# Substitutions in a minibinder against a DUF4337 domain-containing protein

The starting design is a 64-residue minibinder that lays two helices across a largely helical surface of its target, a DUF4337 domain-containing protein from Pseudomonadota.

Target sequence: MSEAFEVPSPHEKHIEHTTEHAHARGDSFASRIAVMTALMATLGAMLSYQAGSTESEAAMDKNNAAIIKTEAANQWNYYQAKSSRQNLAELATHIPGVDAAHYKGEIERYKSQKEDVRQQAEKLEATSREWDEKSEQALHQHHRWAQAMTAIQIAISLAAITLLTRKEWLKRMAYTAAGVAVVLGSLAWLHI

Starting design: SLDPNSPEAVRNRTTARGLIALHRKILILLKKKLKETGPGEERAEIRVAIAAIIAEIANLAQFL

The two are predicted to dock like this:
Amino acid sequence: MSEAFEVPSPHEKHIEHTTEHAHARGDSFASRIAVMTALMATLGAMLSYQAGSTESEAAMDKNNAAIIKTEAANQWNYYQAKSSRQNLAELATHIPGVDAAHYKGEIERYKSQKEDVRQQAEKLEATSREWDEKSEQALHQHHRWAQAMTAIQIAISLAAITLLTRKEWLKRMAYTAAGVAVVLGSLAWLHI
Amino acid sequence: SLDPNSPEAVRNRTTARGLIALHRKILILLKKKLKETGPGEERAEIRVAIAAIIAEIANLAQFL
């Protein structure tokens, strides 16, 4: 016969709040997920910073390459100007009444100056290619950091869903996705 | 390429939009669970998850 109708006593509410089995298991499970969620959020912030940083680096390296490429084009323009003057001096040696020895001297002077300009243009082009390669490396790292960010976002989503459902299988998926994020971030850190 | 209309940039932006939408849905569910949860460690864990989701939405915005 059930005779206790009512209002739960303060003693019964206290006992209900302290049921050992449900409280102990629930508290332990929630505590582990809280720690892991905080670690995942910290990793996400670091990955976000690295993705932005490497994108900025790629843009700066590309701009440096473009500046140097423009200077190389200026040197090629000087080369063409010297070539045009050399061609005019060569033509002038065939004009009656001109000092051919003078123009032969001019031809040799333009040839020497043209070679110096060519070497400088080629050096600048090589330097521009080095900056382009640095930009490509930084962009590769950026894509790796972005991939790691995607993985950690999925891990955080799964951790939150695990809190809502309390399913152990979903917890394992969240940890797997976080592990993938750590691997991808490590590859980005090592420039792989 | 650094072009904002490159295939990589478009893919990243599309992925970020999808993940933001997912996180917003999870945020709604977490806030409902918070209202149903009394004081204790479970309530604290839900608050940590809410904060993490909000922070990651902000991080994803860099791809927009």

Binder helix 1 runs past target H143, Q153, S157, I161 and L164. Helix 2 extends from target A30 and S31 to S48 and M149, also meeting Q153 on the way. All structures and binding changes described here are computed predictions, not experimental observations. Each variant is made from and compared with the parent sequence, the best design up to that point.

## 1. E45D and I53R

In binder helix 2, E45 rests against target A30 and A34, and I53 against target A160. The computed effect of E45D with I53R is strongly negative for binding. The variant has no reliable pose, so its contacts are unknown. Charged groups may be poorly accommodated among these alanines, though neither substitution is isolated.

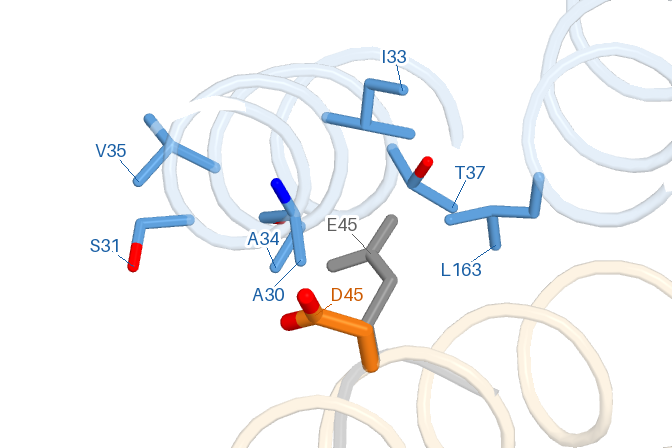
E45D laid onto the parent's pose near target A30 and A34, with the old side chain gray, the new one orange and target residues blue. In every panel, a dashed line is a polar contact in that particular model; the text counts only contacts that most of the models share.

## 2. L29Y and E41Y

Binder L29 contacts target L164, while E41 hydrogen-bonds to target S31 near the like-charged D27. With tyrosine at both positions, the design is likely a far poorer binder than the parent sequence. It cannot be placed with confidence. One or both rings may be too bulky for this end of the interface.

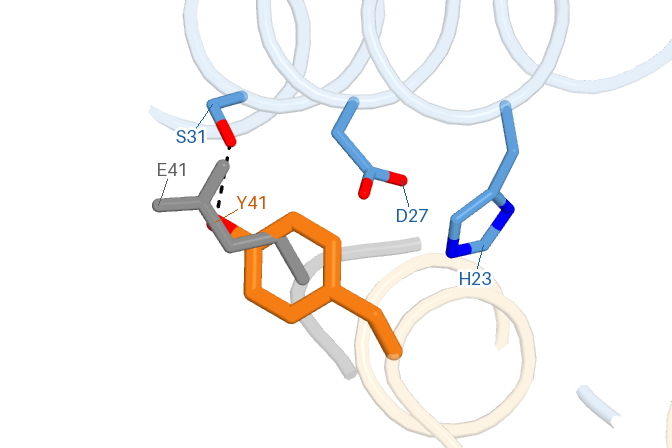
E41Y with target H23, D27 and S31.

## 3. L30F and Q62Y

L30 in helix 1 touches target L164, and Q62 in helix 2 hydrogen-bonds to the backbone and side chain of target S48. Per the model, L30F with Q62Y probably lowers affinity sharply. No dependable pose emerges. Loss of the glutamine amide, which can both donate and accept hydrogen bonds, is one plausible cause, and crowding by phenylalanine is another.

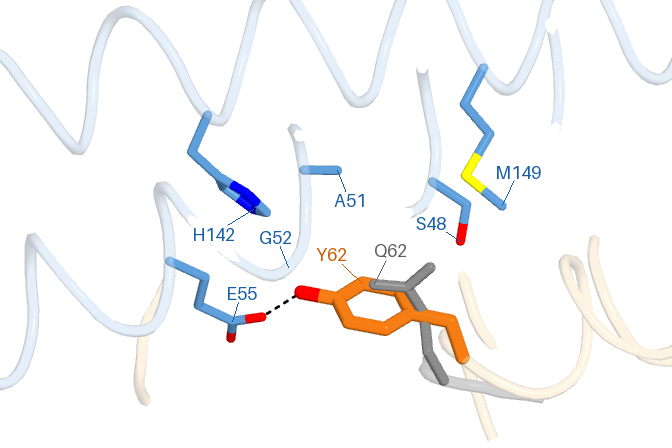
Q62Y with target S48, A51 and G52.

## 4. L22Q and E56F

Binder L22 only grazes target S157, whereas E56 hydrogen-bonds to target Q153 and lies against it and I156. One would expect the L22Q/E56F variant to bind much more weakly than the parent sequence. Its placement is uncertain. Phenylalanine may not fit beside target Q153, and a polar residue at 22 could weaken the binder's own packing.

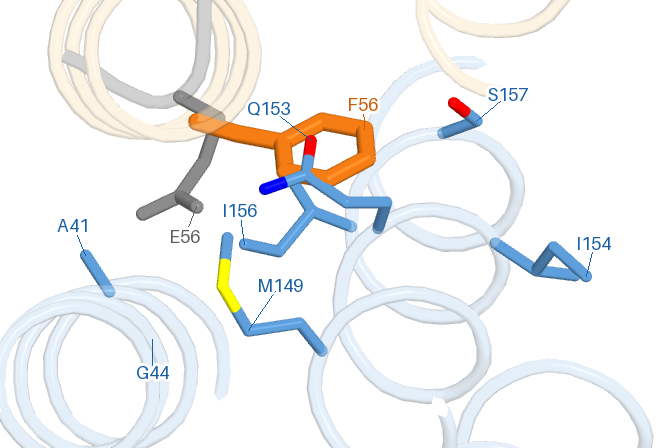
E56F laid onto the parent's pose near target A41, Q153 and I156.

## 5. L2V and E56K

L2V shortens a loop residue that contacts target A58 and A59, and E56K reverses the charge beside target Q153. If both are made, the binder is predicted to bind far worse. There is no trustworthy pose to inspect, but a long lysine could be hard to accommodate in the middle of the interface.

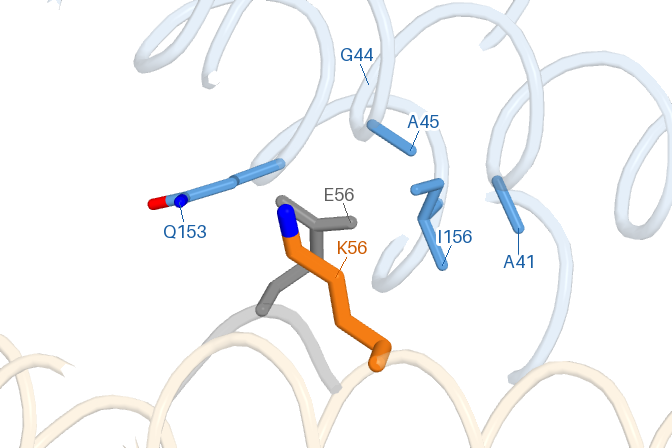
E56K with target A41, G44, Q153 and I156.

## 6. T15L and Q62H

T15L alters a helix 1 residue that brushes target T150, and Q62H replaces the amide bonded to target S48. The predicted outcome is a destabilized complex. The binding geometry is unresolved. Histidine is polar, but its rigid ring may not reproduce the hydrogen bonds of glutamine.

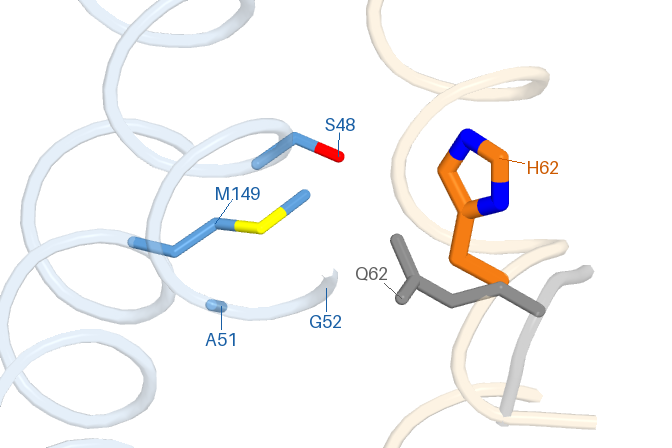
Q62H with target S48, A51, G52 and M149.

## 7. P39D and E45A

P39 sits in a binder loop with no persistent target contact, and E45 lies against target A30 and A34. Computed against the parent sequence, P39D with E45A is strongly positive for binding. Both substitutions are carried forward.

A45 now packs against target A30 and L163, and binder I46 also reaches L163. D39 gains only a potentially repulsive approach to target D27. This suggests that a small, uncharged residue at 45 lets helix 2 settle onto a nonpolar patch, as the still-charged aspartate of variant 1 may not. An effect of P39D on the loop cannot be excluded.

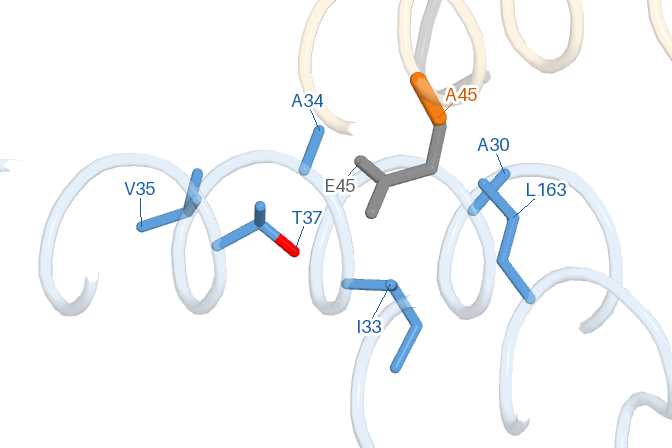
E45A with target A30, A34 and L163.

## 8. A52L and Q62E

In the new parent sequence, A52 lightly touches target T37, A41 and I156. Q62 hydrogen-bonds to target S48 and the backbone of G52. A52L with Q62E likely gives a much poorer binder.

L52 presses against target T37 and A38, but E62 makes no lasting contact. Binder A45, V48 and N59 lose their packing with target L163, T37 and S48, respectively. Leucine may prop the helix away, while glutamate cannot donate hydrogen bonds to backbone carbonyls.

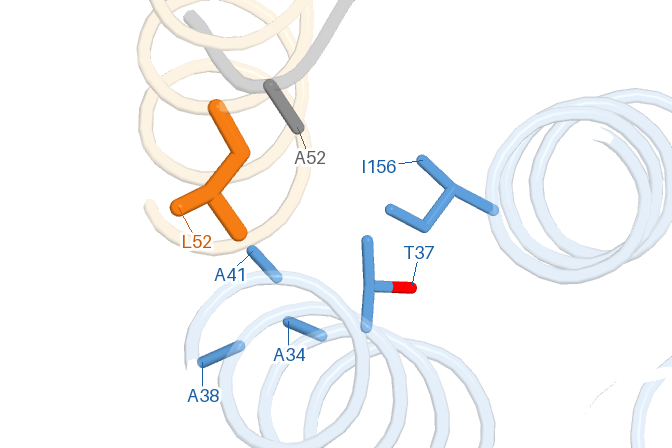
A52L with target T37, A38 and A41.

## 9. E41I and L60Y

Binder E41 contacts target D27 and hydrogen-bonds to target S31, while L60 rests on target Q153. According to the model, E41I with L60Y probably causes a large drop in affinity.

I41 touches the same residues without the hydrogen bond, and Y60 scarcely reaches target Q153. The pose shifts: helix 2 gains packing, but binder L19 and H23 lose their packing and hydrogen bond, respectively, with target Q153, and I26 leaves target S157. Loosening helix 1 probably outweighs the gains.

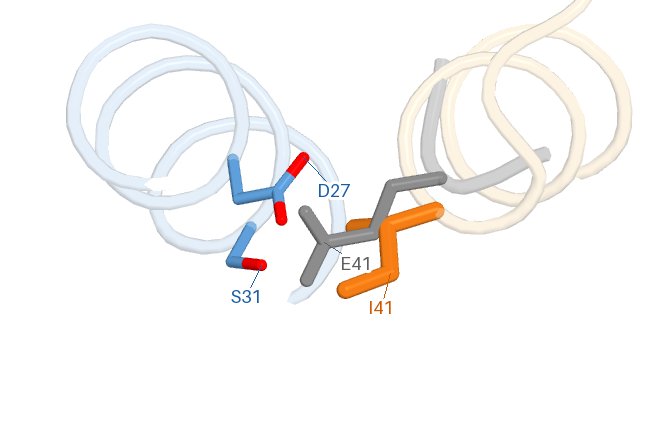
E41I with target D27 and S31.

## 10. V48I and A52H

V48 in helix 2 nestles against target A34, T37 and A38, and A52, a turn along, skims target T37, A41 and I156. The V48I/A52H variant would be expected to bind far more weakly than the parent sequence. H52 contacts target T37, A38 and A41, while I48 keeps only a marginal contact with target A34. As in variant 8, bulk at 52 seems to come at the expense of packing at 48.

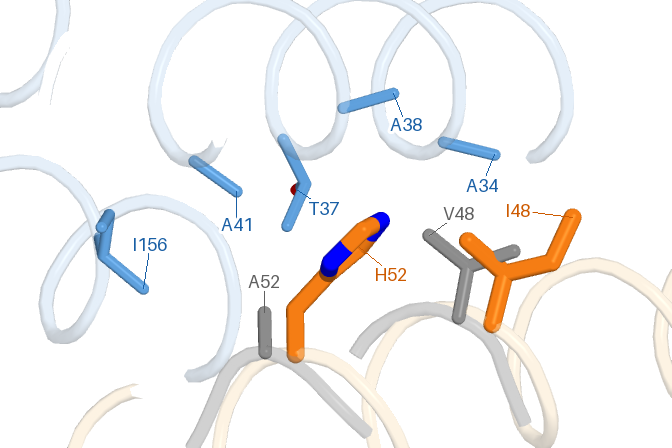
A52H and V48I with target A34, T37, A38 and A41.

## 11. H23Q and F63V

Binder H23 hydrogen-bonds to target Q153 and S157, and F63 covers target A146 and M149. If H23Q and F63V are made, the binder is predicted to bind worse.

Q23 keeps only the bond to target S157, and V63 has no stable contact. Binder I53 gains packing with target A160, but L19 leaves target Q153 and Q62 loses its bonds to target S48. Valine is probably too short to anchor the end of helix 2, and H23Q may add to the loss.

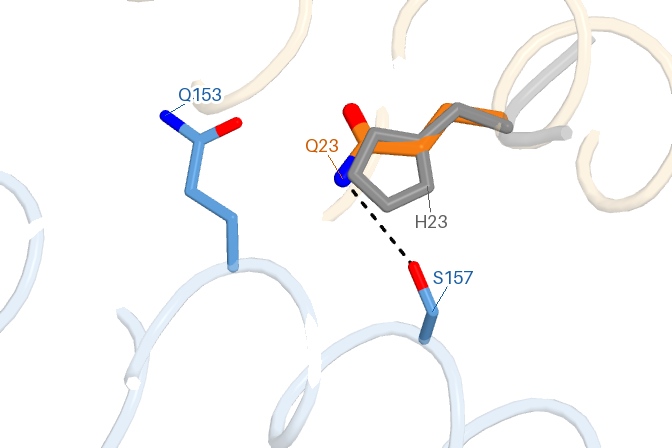
H23Q with target Q153 and S157.

## 12. N12E and E56G

N12 in helix 1 hydrogen-bonds to target H143, while E56 bonds to target Q153 and touches I156. The modelled outcome of N12E with E56G is a more stable complex, and both substitutions join the parent sequence.

E12 bonds to target H142 as well as H143, and G56 hardly touches target Q153. Binder L19 moves from target Q153 to I154, I53 meets target A160, and N59 bonds to target S48. Glutamate's reach plausibly suits the histidines, and removing the side chain at 56 may let helix 2 sit closer. The two effects cannot be separated.

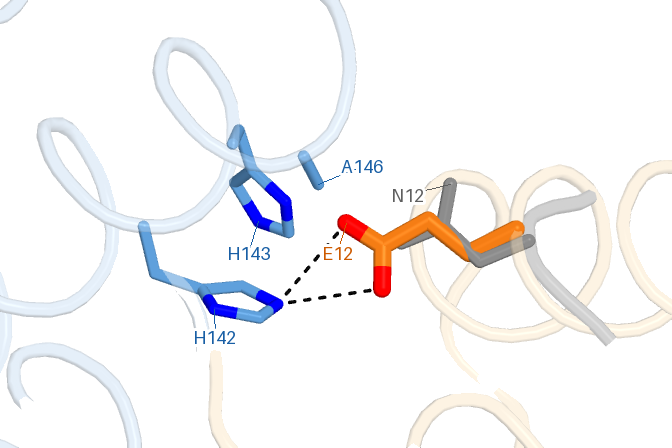
N12E with target H142, H143 and A146.

## 13. G56Y and L60M

Binder G56 makes minimal contact with target Q153, and L60 packs against target M149 and Q153. Relative to the parent sequence, G56Y with L60M is computed to be strongly negative for binding.

Y56 lies against target Q153, and M60 only grazes target M149. Binder L30 gains target A160, but E8 and L19 lose their packing and H23 its bond to target Q153. The ring may act as a wedge that displaces helix 1.

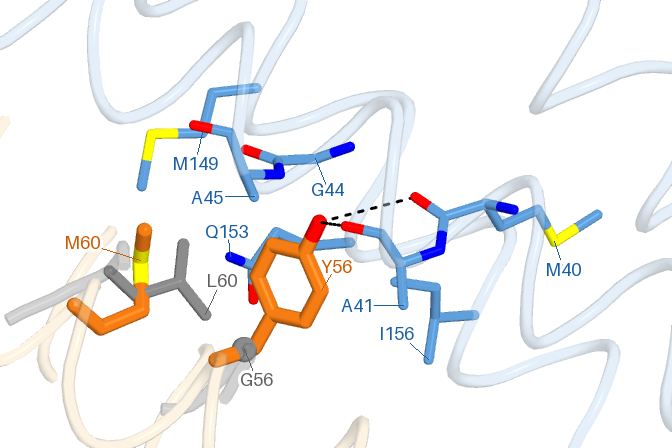
G56Y and L60M with target G44, M149 and Q153.

## 14. E12Q and G56T

E12Q removes the charge facing target H142 and H143, and G56T adds a branched side chain beside target Q153. The result is likely a far poorer binder than the parent sequence.

Q12 bonds only to target H142, and T56 packs against target Q153. Binder H23 switches to the backbone of that residue, while L19 and V48 lose target I154 and T37, respectively. Even modest bulk at 56 may disturb the fit, although the lost charge could matter too.

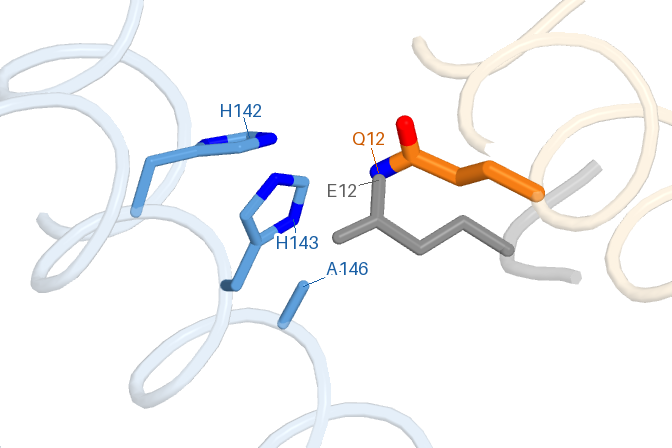
E12Q with target H142, H143 and A146.

## 15. I26L and E42K

Binder I26 contacts target S157 and I161, and E42 forms a salt bridge with R166 in a target loop. Per the model, I26L with E42K probably leaves affinity about the same, and the parent sequence is retained.

L26 keeps the same partners, K42 places a like charge near target R166, and binder I53 loses target A160. Leucine appears to be an adequate replacement, and the salt bridge may contribute little, as is common near solvent.

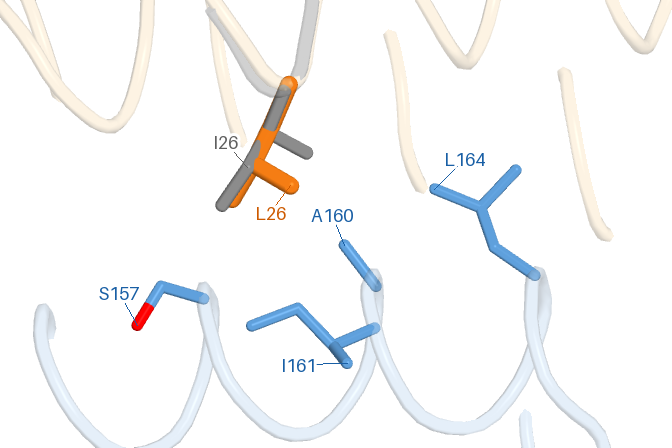
I26L with target S157 and I161.

## 16. T14R and E41K

T14 in helix 1 has no consistent target contact, and E41 hydrogen-bonds to target S31. One would expect the T14R/E41K variant to bind about as tightly as the parent sequence, which is kept. R14 also stays clear of the target, while K41 trades the hydrogen bond for contact with target D27. Its opposite charge may compensate for the lost bond.

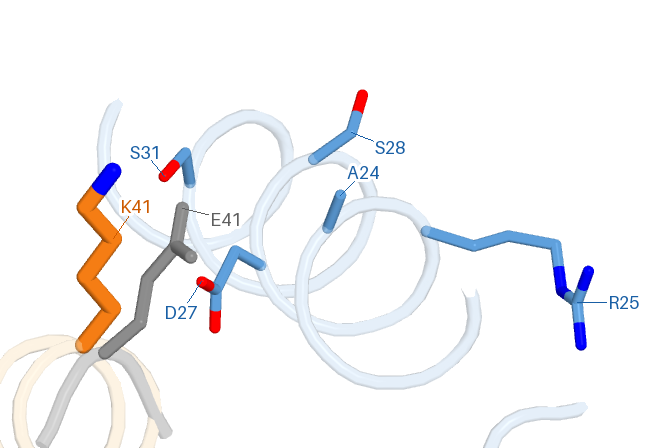
E41K with target D27 and S31.

## The resulting design and what the target favors

The best design overall is variant 12, which carries N12E, P39D, E45A and E56G. It is predicted to bind far better than the starting design, with a confidently modelled interface.

Final sequence: SLDPNSPEAVRERTTARGLIALHRKILILLKKKLKETGDGEERAAIRVAIAAIIAGIANLAQFL

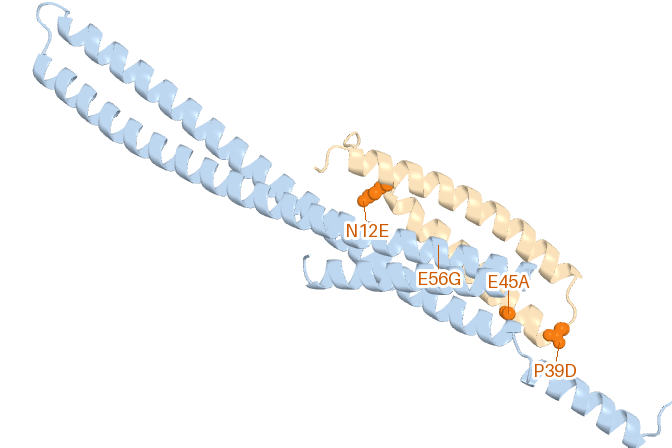
The final complex, with the target pale blue, the binder pale orange and the side chains that differ from the start as orange spheres.

Because substitutions come in pairs, preferences at single positions are inferences. On binder helix 1, the predictions favor glutamate at 12 for target H142 and H143, and histidine at 23 for target Q153 and S157. Aliphatic residues at 19, 26, 29 and 30 cover target I154, I161 and L164, with isoleucine or leucine serving at 26.

On helix 2, they favor small residues where the helices approach closely: alanine at 45 and 52, valine at 48 and glycine at 56. Binder I53, L60 and F63 supply nonpolar packing, and the amides of N59 and Q62 hydrogen-bond to target S48. Charge at 41 and 42 appears less important, since lysine is tolerated at each.

The predictions argue against charge at 45 or 53, added bulk at 52 or 56, aromatic rings at 29, 30, 41 or 60, and the loss of Q62 or F63. They favor a close fit along both helices over a larger side chain that gains a local contact while displacing its neighbors.